The target is the proteasome regulatory protein of Theileria orientalis, possibly a single domain of it.

Target sequence: MAEILELDKKRKNIELEMEALIDYLHSDECKNVGLKGALVDNEEFPRDDIDIYAVRKARGRVTCLKNDYDKLTEEIERKLHELHSEYRKNNAV

Starting nanobody, numbered sequentially along the chain: QVQLQESGGGLEQAGDSLRLSCAASGLTISGYVMGWFRQAPGKEREFVAYIRTRNGVTYYTNSVKGRFTISRDNAKNTVYLQMNSLKPEDTAVYYCARSNLPVDIDPGSGDVYWGQGTQVTVSS

Backbone model:
Amino acid sequence: MAEILELDKKRKNIELEMEALIDYLHSDECKNVGLKGALVDNEEFPRDDIDIYAVRKARGRVTCLKNDYDKLTEEIERKLHELHSEYRKNNAV
Amino acid sequence: QVQLQESGGGLEQAGDSLRLSCAASGLTISGYVMGWFRQAPGKEREFVAYIRTRNGVTYYTNSVKGRFTISRDNAKNTVYLQMNSLKPEDTAVYYCARSNLPVDIDPGSGDVYWGQGTQVTVSS
């Protein structure tokens, strides 16, 4: 049980960081570029109205955090299933 | 069975309003991101708006900001898109979607539940 609570705490911290990064990407500072908006202008030069280095860094961090979130979710589900299975065995009959 | 069912599409004149609904069954919207996407004829599906159902935070594509409002009702397992000041360029099939992540929705990931779509047509 304590292990599951600790994993859930890690997962919630990942959520908070992802939220902050996505909120930054949708801010006025980033011109609402988000995760998928173009980083070049109509002439295919890098945009100069946003910090494209900071945007790429934030997008990359979100990708890493999504992967970590998914792995933690899978681990929590496995541990909950194991705990539930142990409870059934111990209370059978 | 898992289903997202859009409704409320139709034929409108420019400047009019329309409200779309998306009712979920077999899956919960609470704790996930719900979004609206649209696809005009001959174009790729594009993002319109999404809402984090946990805290109500919303994001919009620039062309609909100030005109469209996404909202949710977690108790009814339903998401809405209020579309005001409609323009001919809003003509598309509108799709409801639910992510498997709590903070974002990525249609390219393939890990998203899609509705069947509802047609919105706006004449000038």

All structures and binding effects described here were computed, and none was measured in an experiment.

The first variant, D106L+P107Q+D111E, changed the binder's CDR3 loop. Asp106 had formed a salt bridge with the target's Lys36, while Pro107 and Asp111 had no lasting contacts. The result was a predicted gain, and the variant became the incumbent, the design to beat. In a shifted pose, Leu106 lay against the target's Ile22 and Leu35, Gln107 met Leu35 and Lys36, and Glu111 stayed free. Covering nonpolar surface may have been worth more than the salt bridge, though no single swap could be credited.

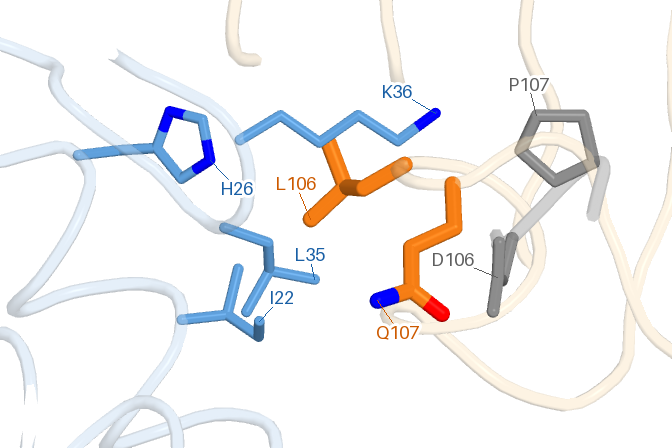
D106L+P107Q near Ile22, His26, Leu35 and Lys36, with the old binder laid onto the new pose, old side chains in gray, new ones in orange and target residues in blue. Only one of the repeated predictions is pictured each time, with dashes for its possible hydrogen bonds; some don't hold up in repeat predictions, and the text doesn't count them.

P102V replaced a CDR3 proline that, in the incumbent, only grazed the target's Glu19 and Ile22. A predicted gain followed, and valine was carried forward. The pose moved again: Val102 settled against Ile22, and the binder's Tyr59 gained a hydrogen bond to the target's Asn32, although binder Val103 left target Met18. A small branched hydrocarbon probably suited Ile22, and removing the proline ring may have let the loop adjust.

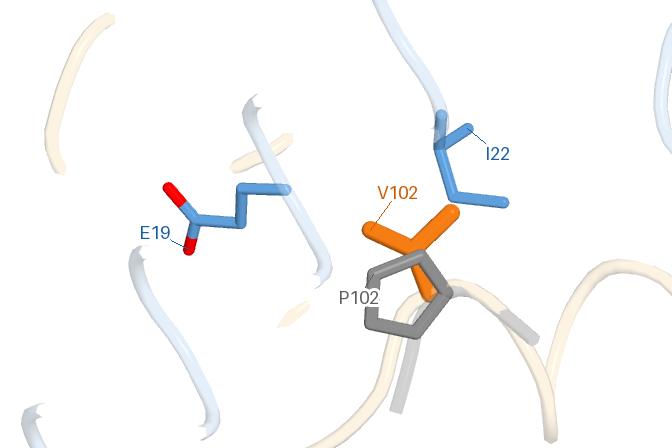
P102V beside the target's Glu19 and Ile22.

L106I altered the leucine that now rested on the target's Ile22 and His26. It brought a predicted loss. Ile106 touched Leu35 instead, the pose shifted, and the binder's Tyr59 gave up its hydrogen bond to Asn32. Since the two isomers are similarly hydrophobic, shape was the likely cause: isoleucine branches closer to the backbone.

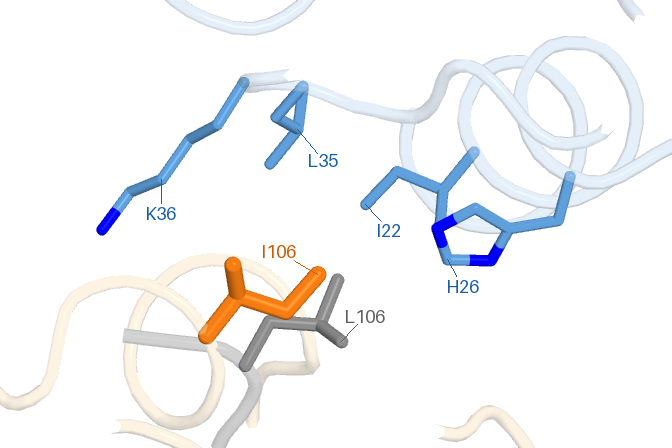
L106I among the target's Ile22, His26, Leu35 and Lys36.

R52W+V102Y changed two loops. Arg52 in CDR2 had formed salt bridges with the target's Glu19 and Asp23, and Val102 had leaned on Ile22. The predicted loss was large. No reliable binding arrangement emerged, so new contacts could not be assigned. Removing a positive charge from an acidic patch or crowding the valine's site could each have been responsible.

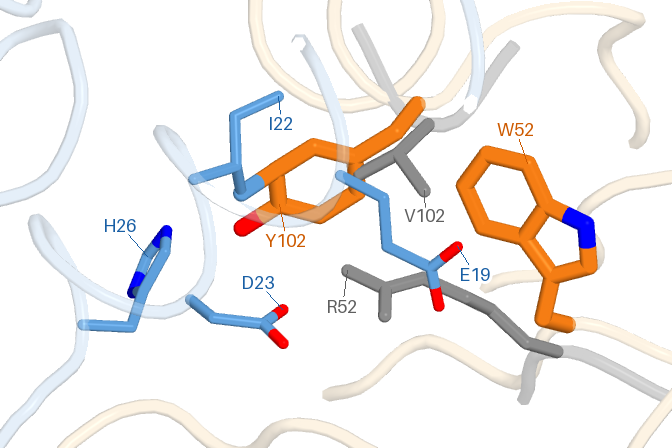
R52W+V102Y with the target's Glu19, Ile22, Asp23 and His26.

L106D put the original aspartate back in place of the leucine touching the target's Ile22 and His26. This came out as a predicted loss. Asp106 hydrogen-bonded to His26 and touched Leu35, and nearby binder residues picked up contacts, but position 106 no longer covered Ile22. A carboxylate was probably a poor substitute for hydrocarbon there, which suggested that leucine had contributed to the first gain.

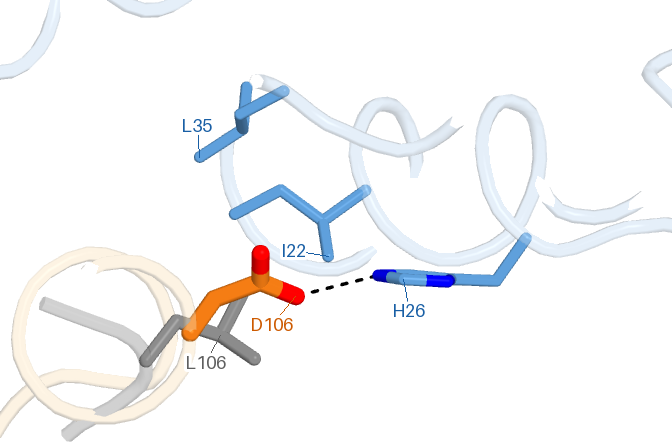
L106D near the target's Ile22, His26 and Leu35.

In D104N+G108E, both in CDR3, the aspartate had held a salt bridge with the target's Lys66, and the glycine had no regular partner. The pair gave a predicted loss. Asn104 only brushed Lys66, Glu108 found no partner, and the binder's Leu106 moved from Ile22 to Leu35. Neutralizing the aspartate was a plausible cause, but losing a flexible glycine may also have mattered.

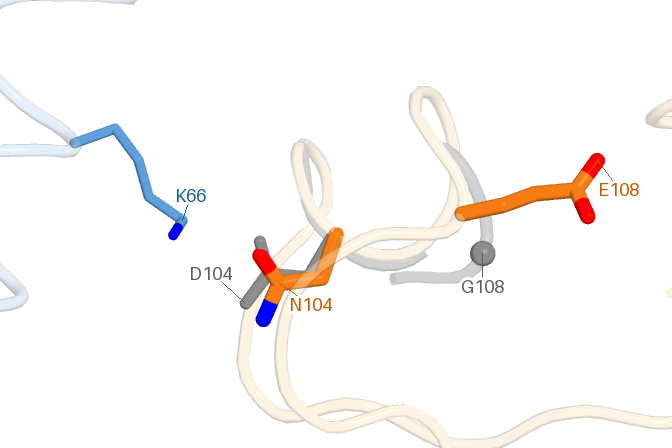
D104N+G108E and the target's Lys66.

D104W exchanged the same partner of Lys66 for tryptophan, with no other swap. A large predicted loss resulted, and the complex could not be modelled with confidence. The indole ring offered no negative charge to the lysine and was probably too bulky for the site.

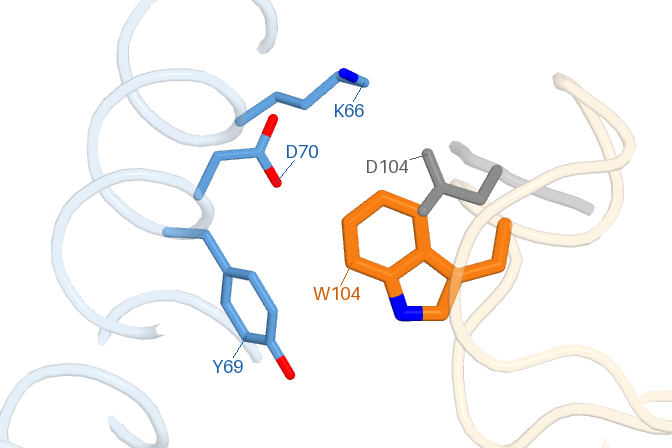
D104W near the target's Lys66, Tyr69 and Asp70.

Y59M+V102W replaced the CDR2 tyrosine, which touched the target's His26 and hydrogen-bonded to Asn32, along with the valine on Ile22. It produced a large predicted loss. The binder's placement became uncertain. This was the second such result with a big aromatic at 102, hinting at limited room, though both variants carried another swap.

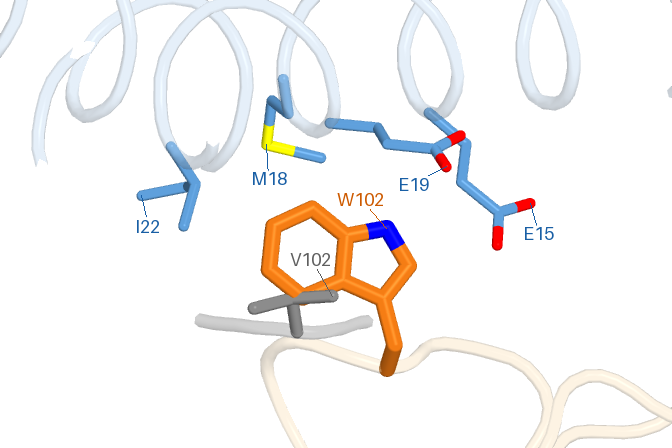
V102W among the target's Glu15, Met18, Glu19 and Ile22.

R54G removed a CDR2 side chain that formed a salt bridge with the target's Glu19. The outcome was a predicted loss. Gly54 made no persistent contact, so the charge pair had probably been useful even with the binder's Arg52 close by. Glycine may also have loosened the loop.

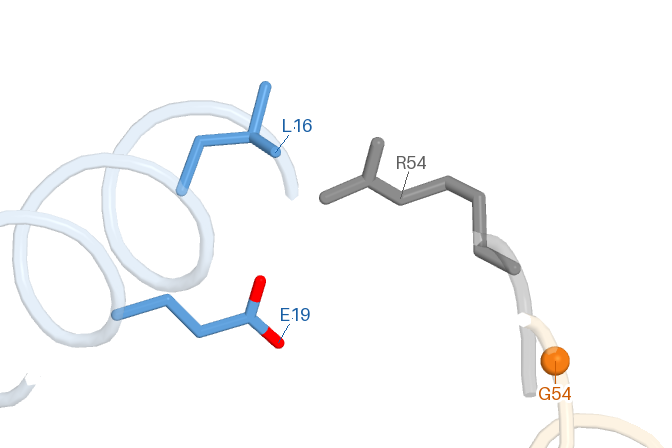
R54G near the target's Leu16 and Glu19.

Y59S shrank the binder residue that lay against the target's His26 and bonded to Asn32. It too registered a predicted loss. Ser59 hardly reached His26 and missed Asn32, and added contacts from the binder's Val103 and Leu106 did not compensate. Serine kept a hydroxyl but apparently lacked the length and surface to cover the histidine.

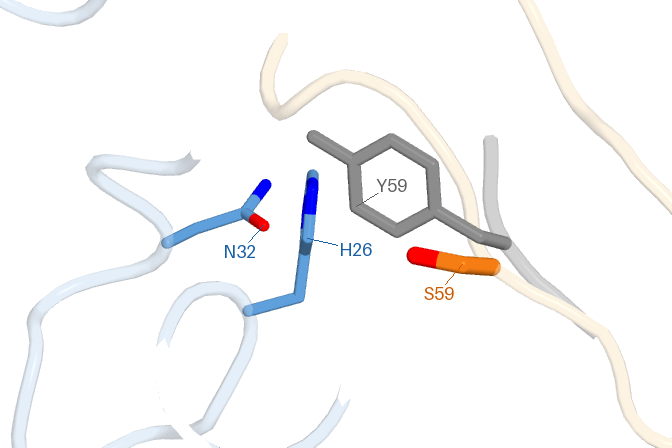
Y59S beside the target's His26 and Asn32.

D104R reversed the charge of the binder residue paired with the target's Lys66. The predicted loss was large, and no dependable pose was found. Arginine would probably have been repelled by the lysine and needed more room. Every replacement of Asp104 had removed its negative charge, and the two bulky ones fared worst.

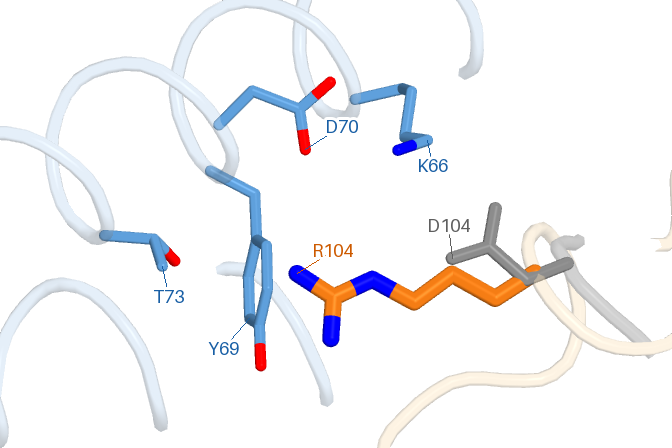
D104R near the target's Lys66, Tyr69, Asp70 and Thr73, with the variant laid onto the earlier design's pose.

V102P+L106D restored two starting residues, displacing the valine on the target's Ile22 and the leucine on Ile22 and His26. Together they caused a large predicted loss. The model could not place the binder convincingly. Each position had already done better with its aliphatic residue, and reverting both probably left Ile22 poorly covered.

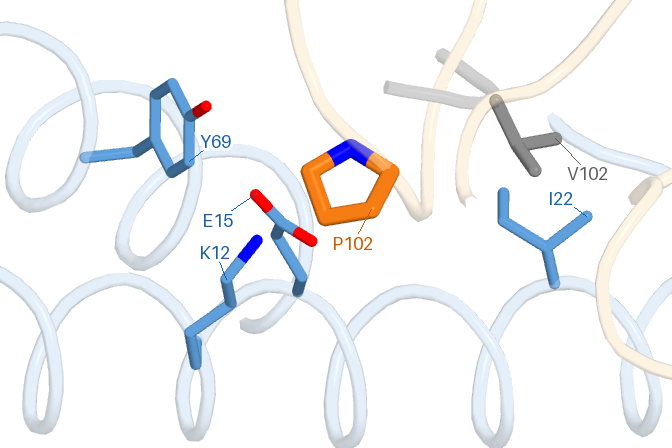
V102P with the target's Lys12, Glu15, Ile22 and Tyr69, the variant laid onto the earlier design's pose.

V57I+Y59L changed CDR2, where Val57 had skimmed the target's Asp23 and Tyr59 had engaged His26 and Asn32. This yielded a predicted gain and a new incumbent. Leu59 kept the His26 contact without the hydrogen bond to Asn32, while Ile57 had no stable partner. In CDR3, Val102 and Val103 both reached the target's Met18 and Val102 also met Glu19, although Leu106 left His26. Nonpolar bulk at 59 thus seemed sufficient, and the pair may have let CDR3 sit more snugly, but their separate effects were unknown.

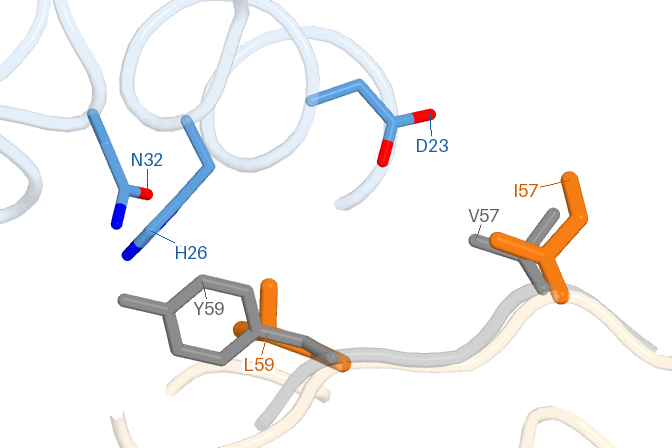
V57I+Y59L near the target's Asp23, His26 and Asn32.

R54F+L101R replaced the arginine paired with the target's Glu19 and a CDR3 leucine nestled against Glu15, Met18 and Tyr69. A large predicted loss ensued, with no trustworthy pose. Phenylalanine could not form the salt bridge, and arginine would have brought charge to a largely nonpolar spot near the target's Lys66. Either could have done the damage.

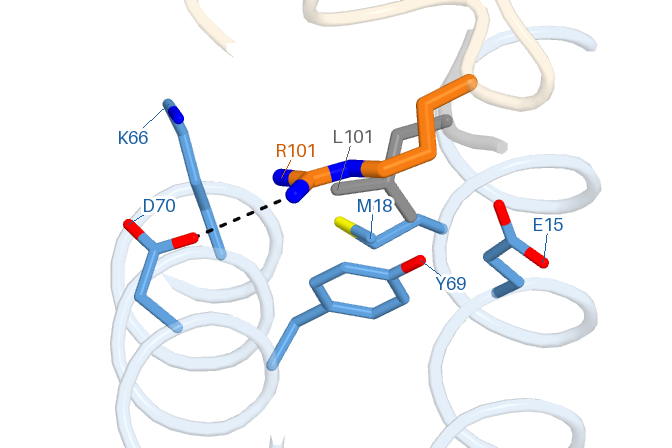
L101R among the target's Glu15, Met18, Lys66, Tyr69 and Asp70.

R52K kept the positive charge of a binder residue that lay along the target's Glu19 and formed a salt bridge with Asp23. It scored as a predicted loss. Lys52 paired with Glu19 instead of Asp23, the binder's Arg54 lost its own bridge to Glu19, and CDR3 contacts were reshuffled. Charge alone seemed insufficient: arginine's longer reach and broad guanidinium group probably let the two binder residues serve separate acids.

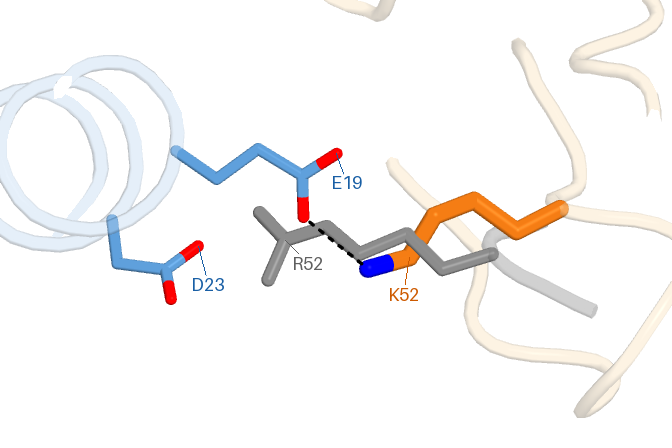
R52K beside the target's Glu19 and Asp23.

Y50L+R52Y+N100T altered three binder residues. Tyr50 had lightly touched the target's Ile22, Arg52 had engaged Glu19 and Asp23, and Asn100 had hydrogen-bonded to Tyr69. The combination gave a large predicted loss. Leu50 made no lasting contact, Tyr52 lay on Glu19 and hydrogen-bonded to Asp23, and Thr100 touched Glu15 in place of the binder's Leu101. Losing the salt bridge and the bond to Tyr69 may have contributed, but the contacts did not fully explain so steep a drop.

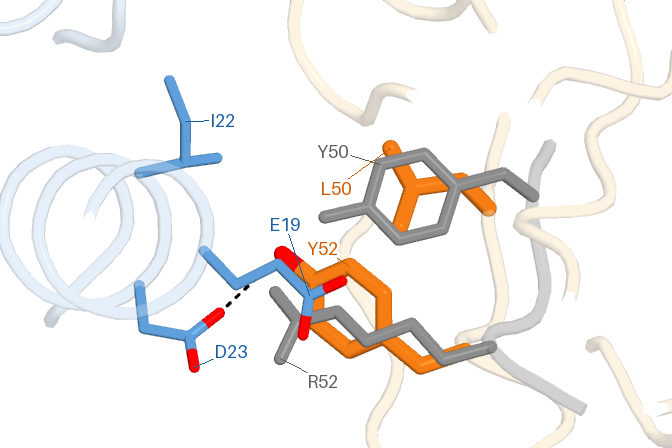
Y50L+R52Y near the target's Glu19, Ile22 and Asp23.

The best design overall carried V57I+Y59L+P102V+D106L+P107Q+D111E, a large predicted gain over the start, with a confidently modelled interface.

Final sequence: QVQLQESGGGLEQAGDSLRLSCAASGLTISGYVMGWFRQAPGKEREFVAYIRTRNGITLYTNSVKGRFTISRDNAKNTVYLQMNSLKPEDTAVYYCARSNLVVDILQGSGEVYWGQGTQVTVSS

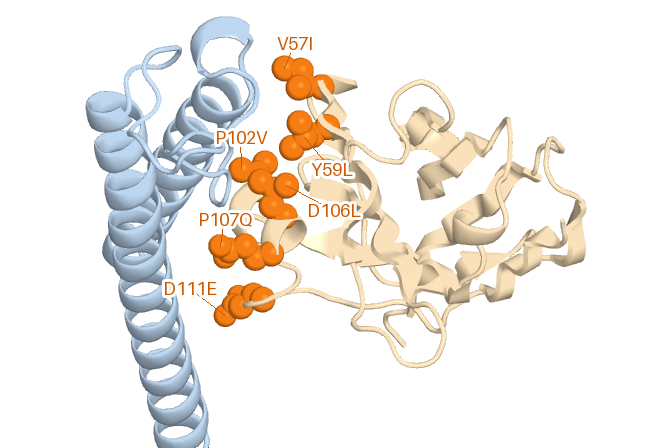
The final complex, with the target in pale blue, the binder in pale orange and side chains that differ from the start as orange spheres.

The predictions favored a binder that covered this target's nonpolar helical surface with small or medium aliphatic side chains. Leu101 lay on the target's Met18 and Tyr69, Val102 on Met18 and Ile22, Val103 on Met18 and Val62, Leu106 on Ile22, and Leu59 on His26. Around them, the models preferred matched charges: arginine at binder positions 52 and 54 for the target's Asp23 and Glu19, and aspartate at 104 for Lys66. The binder's Asn62 and Asn100 hydrogen-bonded to the target's Asn32 and Tyr69, and Gln107 touched Leu35, though none was tested alone. Binder Glu111 sat near the like-charged target Glu77, a possible remaining weakness.

The predictions disfavored giving up any of the three salt bridges, even by substituting lysine at 52, and especially by putting a bulky residue at 104. They also disfavored serine at 59, proline at 102, and isoleucine or aspartate at 106. Large aromatics at 102 and arginine at 101 looked risky, on evidence from combined swaps only.